The target is small ribosomal subunit protein bS18 from Mesomycoplasma hyopneumoniae.

Target sequence: MNKKYAKKFKKKPCQFCEAKLFYIDYKDIEVLQRFINTFGKIQPSRITGNCAKHQRKLALAVKRARFVALLPFIGDRIRGNYDKTRV

Starting antibody Fv, with VH and VL each numbered sequentially: VH: EVQLVQSGAEVKKPGSSVKVSCKASGGTLRYYSVSWVRQAPGQGLEWMGVIIPTGGDTNYAQKFQGRVTITADESTSTAYMELSSLRSEDTAVYYCARRRYVFRDLSVDYWGQGTLVTVSS VL: NFMLTQPHSVSESPGKTVTISCTRSSGSIRLFGVQWYQQRPGSAPTTVIYEDTNRPSGVPDRFSGSIDSSSNSASLTISGLKTEDEADYYCQSLGSRFSYRVFGGGTKLTVL

Every structure and binding effect here is a computed estimate, presumably sensible but never measured.

## Variant 1

VH V102 rests on target P72, and VL S96 grazes target D28. What do VH V102L and VL S96H do?

Predicted binding is reduced, so the start remains the working design. The leucine adds target Y82, and the histidine reaches target L21 and Y23. However, VH R99 and Y101 lose contact with target E30, which may outweigh those gains.

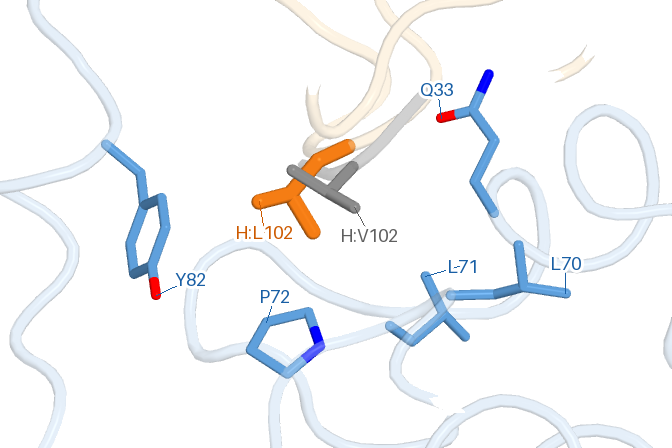
VH V102L near target P72 and Y82, with the old side chain gray, the new one orange and target residues blue. The close-ups each come from a single predicted structure, whose polar contacts are dashed; the discussion ignores those that don't recur across predictions.

## Variant 2

VH T54 lies against target L70, and VL S99 hydrogen-bonds to target E30. How do VH T54A and VL S99K fare?

This variant is expected to be a weaker binder. The alanine only brushes target A69 and L70, while the lysine trades target E30 for salt bridges with D25 and D28. The new charge pairs apparently cannot replace what is lost.

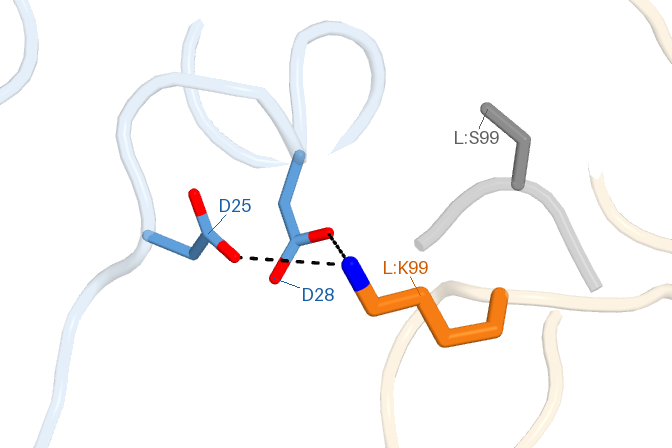
VL S99K near target D25 and D28, with the old binder laid onto the new pose.

## Variant 3

VH S33 hydrogen-bonds to target E30, VH L106 meets target R77, and VL F98 covers target K27 and D28. What follows from VH S33T, VH L106S and VL F98V?

Predicted binding is slightly improved, and this becomes the working design. The pose shifts, setting the threonine against target E30, the serine against target V87 and the valine against target K27. Added packing between VH Y101 and target L70 may help, but no single change can be credited.

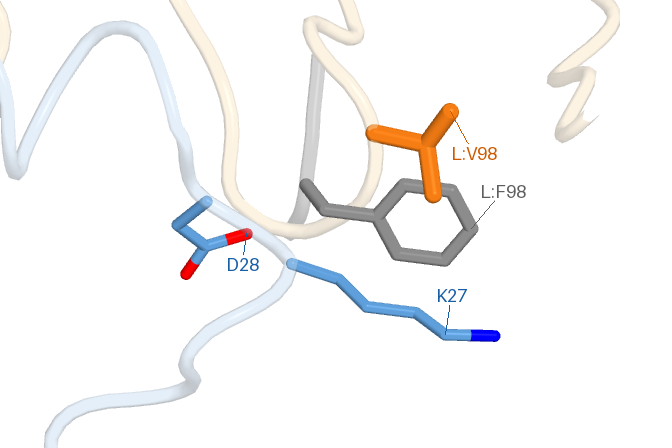
VL F98V beside target K27 and D28.

## Variant 4

VH F103 contacts a broad patch including target T38, P72 and R77. VL R30 touches target K12, P13, Q15 and R34 and pairs with E18. What about VH F103P with VL R30V?

Predicted binding is essentially unchanged, and the working design stays. The proline meets target T38, I78 and R79, and the valine keeps target Q15 and R34. New hydrogen bonds from VH R100 to the target backbone may offset the losses.

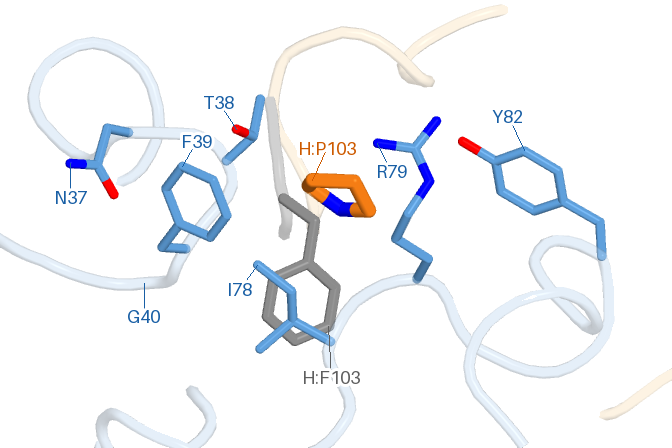
VH F103P near target T38, I78 and R79.

## Variant 5

VH D105 touches target T38 and forms a salt bridge with R77, while the VL R97 backbone bonds to target D28. Do VH D105P and VL R97S matter?

The pair is predicted to be harmless but is not kept. The proline meets target V87, and the serine scarcely reaches target D28. The salt bridge thus seems dispensable.

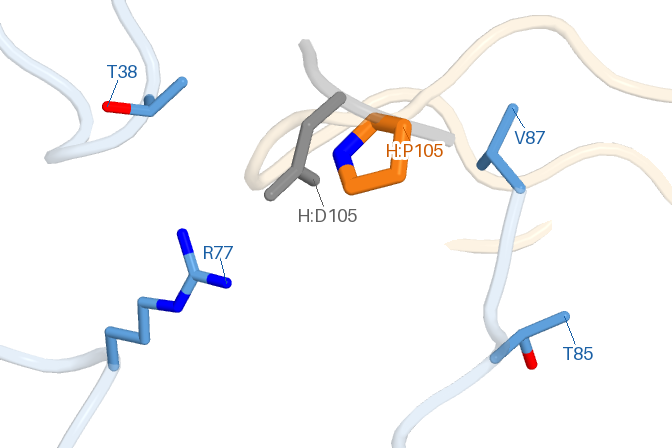
VH D105P near target T38, R77 and V87.

## Variant 6

VL V98 sits against target K27. What does VL V98R do alone?

Predicted binding stays about level, so valine remains. The arginine lies along target K27 and D28 and bonds to D28 through its backbone. Repulsion from that lysine may cancel the gain.

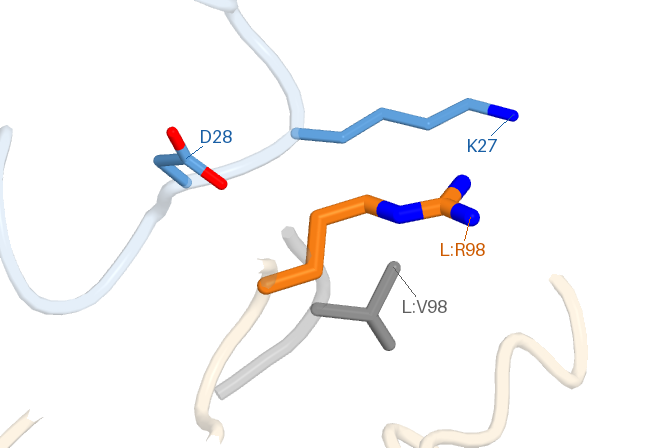
VL V98R beside target K27 and D28.

## Variant 7

VH T33 presses against target E30. How does VH T33V fare?

It gives a better predicted binder and is carried forward. Valine keeps that contact, and VL E51 regains a salt bridge with target R34. Swapping a hydroxyl for a methyl preserves shape, suggesting that nonpolar packing suits this spot even beside a glutamate.

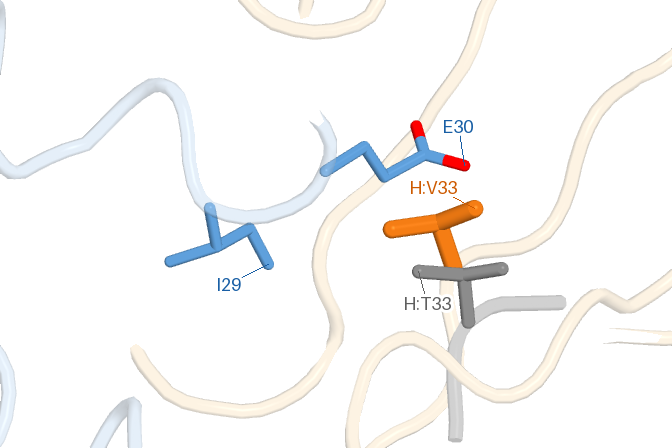
VH T33V beside target I29 and E30.

## Variant 8

VH V33 touches target E30, VH R100 skims target Y82 and D83, and VH F103 contacts target T38, P72, R77 and Y82. What comes of VH V33T, R100Y and F103T?

Predicted binding is about the same, and none is kept. VH T33 hydrogen-bonds to target E30, VH Y100 leans on target Y82, and VH T103 meets target N37 and T38. Since valine alone outperforms threonine at VH 33, the other changes may be compensating.

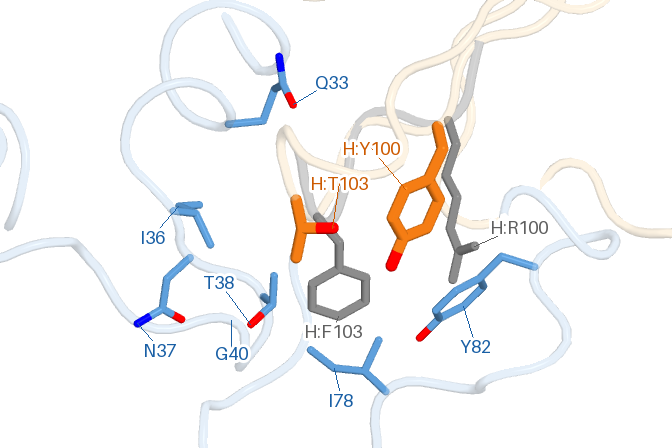
VH F103T and R100Y near target N37, T38 and Y82.

## Variant 9

VL R30 pairs with target E18 and touches K12, P13, Q15 and R34, while VL V98 meets target K27 and D28. What do VL R30K and V98Y do?

They are predicted to be harmless, and the working design stands. The lysine retains only target Q15 and R34. The tyrosine keeps valine's contacts and adds a backbone bond to target D28, perhaps balancing the loss.

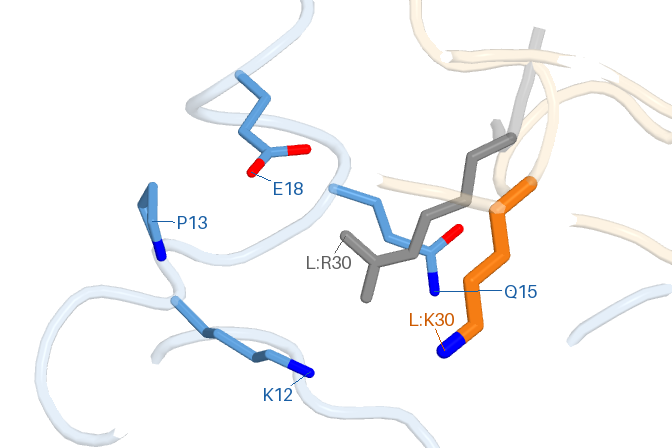
VL R30K near target K12, P13, Q15 and E18.

## Variant 10

VH R30 grazes target A69 and D83, VH I52 rests on target I29, and VL S99 bonds to target D28 and E30. What happens with VH R30H, VH I52W and VL S99K?

The variant is expected to be a far weaker binder. No reliable bound arrangement emerges, so contacts cannot explain the drop. Tryptophan may be too bulky, and the lysine also appears in variant 2, but neither is tested alone.

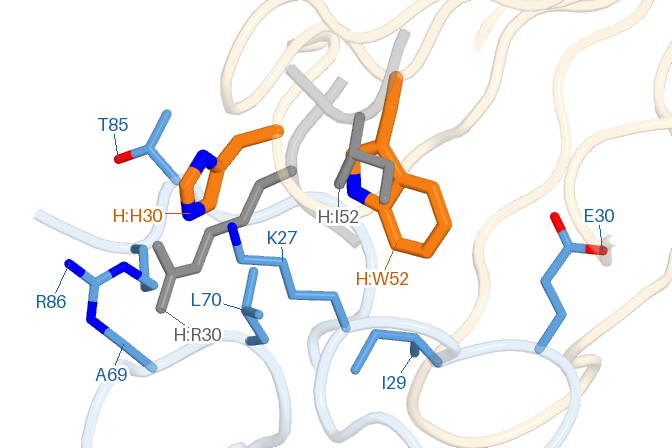
VH I52W and R30H, shown with target I29, E30 and A69.

## Variant 11

VH I52 contacts target I29, VL F32 target L21 and V31, and VL V98 target K27 and D28. How do VH I52M, VL F32Y and VL V98N fare?

Predicted binding is slightly reduced. The methionine keeps target I29, the tyrosine loses target L21, and the asparagine holds target D28 only by a backbone bond. Thinner packing, also seen at target L70, is a plausible cause.

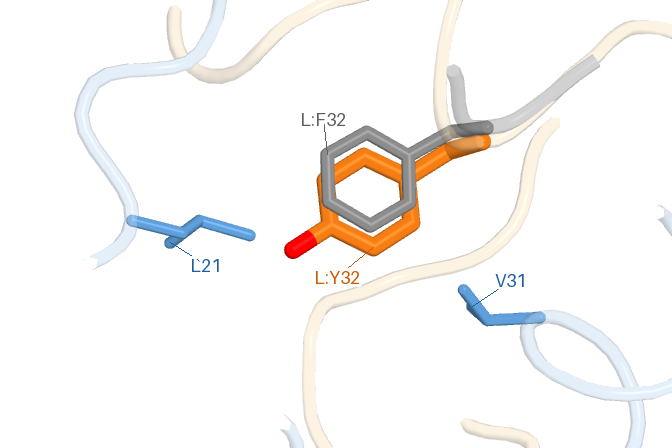
VL F32Y near target L21 and V31.

## Variant 12

VH D105 touches target T38 and pairs with R77. What does VH D105E do?

Predicted binding hardly moves, and aspartate stays. The longer glutamate pairs with target K84 instead and reaches target Y82, which VH Y31 and F103 release. This looks like an even exchange.

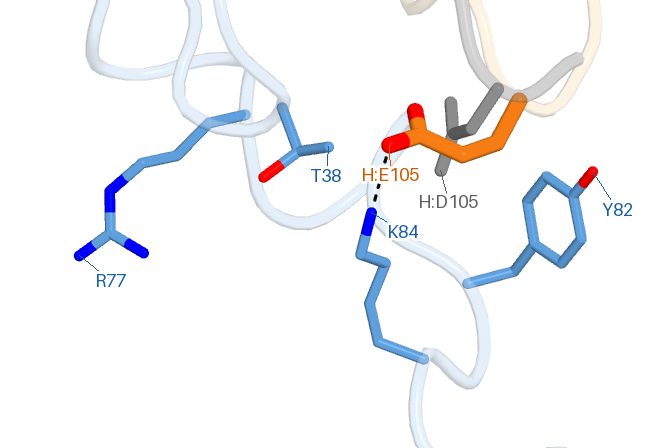
VH D105E among target T38, R77, Y82 and K84.

## Variant 13

VL V98 lies against target K27 and D28. What is the effect of VL V98K?

It is predicted to be harmless but is not adopted. The lysine exchanges that packing for a backbone bond to target D28. Such a bond needs no particular side chain, which may explain this position's tolerance.

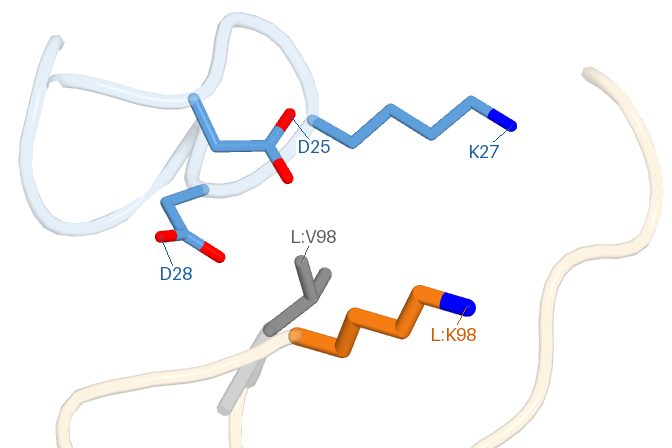
VL V98K near target D25, K27 and D28.

## Variant 14

VH D105 still engages target T38 and R77, and VL V98 target K27 and D28. What follows from VH D105G and VL V98F?

This variant is expected to be a stronger binder and becomes the working design. The glycine makes no lasting contact, while the restored phenylalanine keeps valine's contacts and adds a backbone bond to target D28. VH F103 leaves target P72 and R77 for I36 and N37. Glycine's flexibility may let the loop settle better, though neither change is isolated.

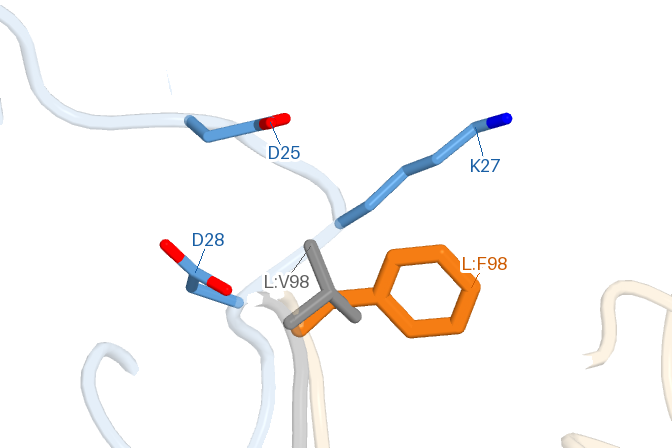
VL V98F near target D25, K27 and D28.

## Variant 15

VH F103 now covers target I36, N37 and T38, and VL R30 engages target K12, P13, Q15, E18 and R34. What do VH F103T and VL R30Q do?

Together they are predicted to be harmful and are dropped. The threonine keeps the same neighbors, but the glutamine retains only the backbone bond to target R34. Losing target Q15, which valine and lysine both preserve, may matter, as may lost VH packing on target I29, E30 and L70.

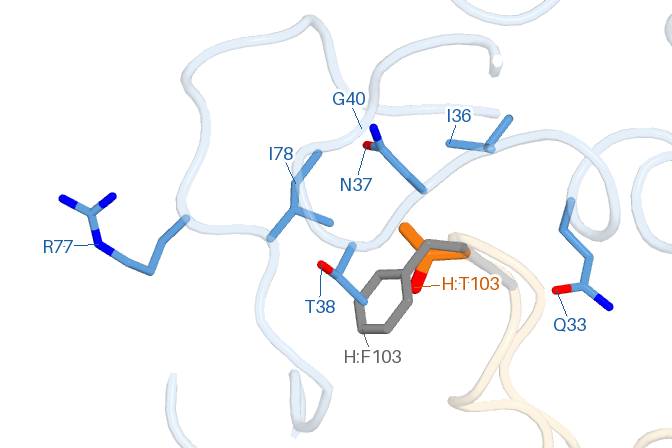
VH F103T near target I36, N37 and T38.

## What this target wants

Variant 14 is the best design and a far better predicted binder than the start, differing by VH S33V, D105G and L106S.

Its sequence: VH: EVQLVQSGAEVKKPGSSVKVSCKASGGTLRYYVVSWVRQAPGQGLEWMGVIIPTGGDTNYAQKFQGRVTITADESTSTAYMELSSLRSEDTAVYYCARRRYVFRGSSVDYWGQGTLVTVSS VL: NFMLTQPHSVSESPGKTVTISCTRSSGSIRLFGVQWYQQRPGSAPTTVIYEDTNRPSGVPDRFSGSIDSSSNSASLTISGLKTEDEADYYCQSLGSRFSYRVFGGGTKLTVL

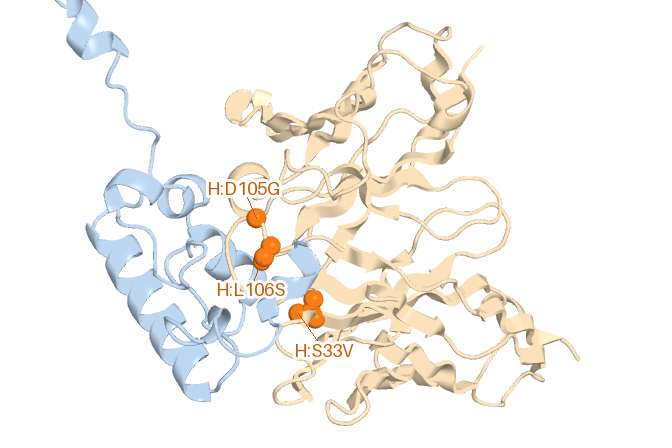
The final complex, with the target pale blue, the binder pale orange and side chains that differ from the start as orange spheres.

The predictions favor surrounding target E30 with positive charges at VH R99 and VL R101, a small hydrogen-bonding serine at VL 99 and, most directly supported, nonpolar valine at VH 33. Aromatic VH Y31 and Y101 cover target L70 and L71, while hydrophobic VH I52, VL L31 and VL F32 meet target I29, F16 and V31, respectively. Acidic VH D57 and VL D52 pair with target K27 and R34. Many of these positions are never varied, so their roles rest on the modelled structure.

The predictions also favor glycine at VH 105 together with phenylalanine at the otherwise tolerant VL 98, and a VL 30 side chain that reaches target Q15. On evidence from combined changes, they discourage lysine at VL 99, tryptophan at VH 52, and gaining peripheral contacts at the expense of those on target E30 and L70.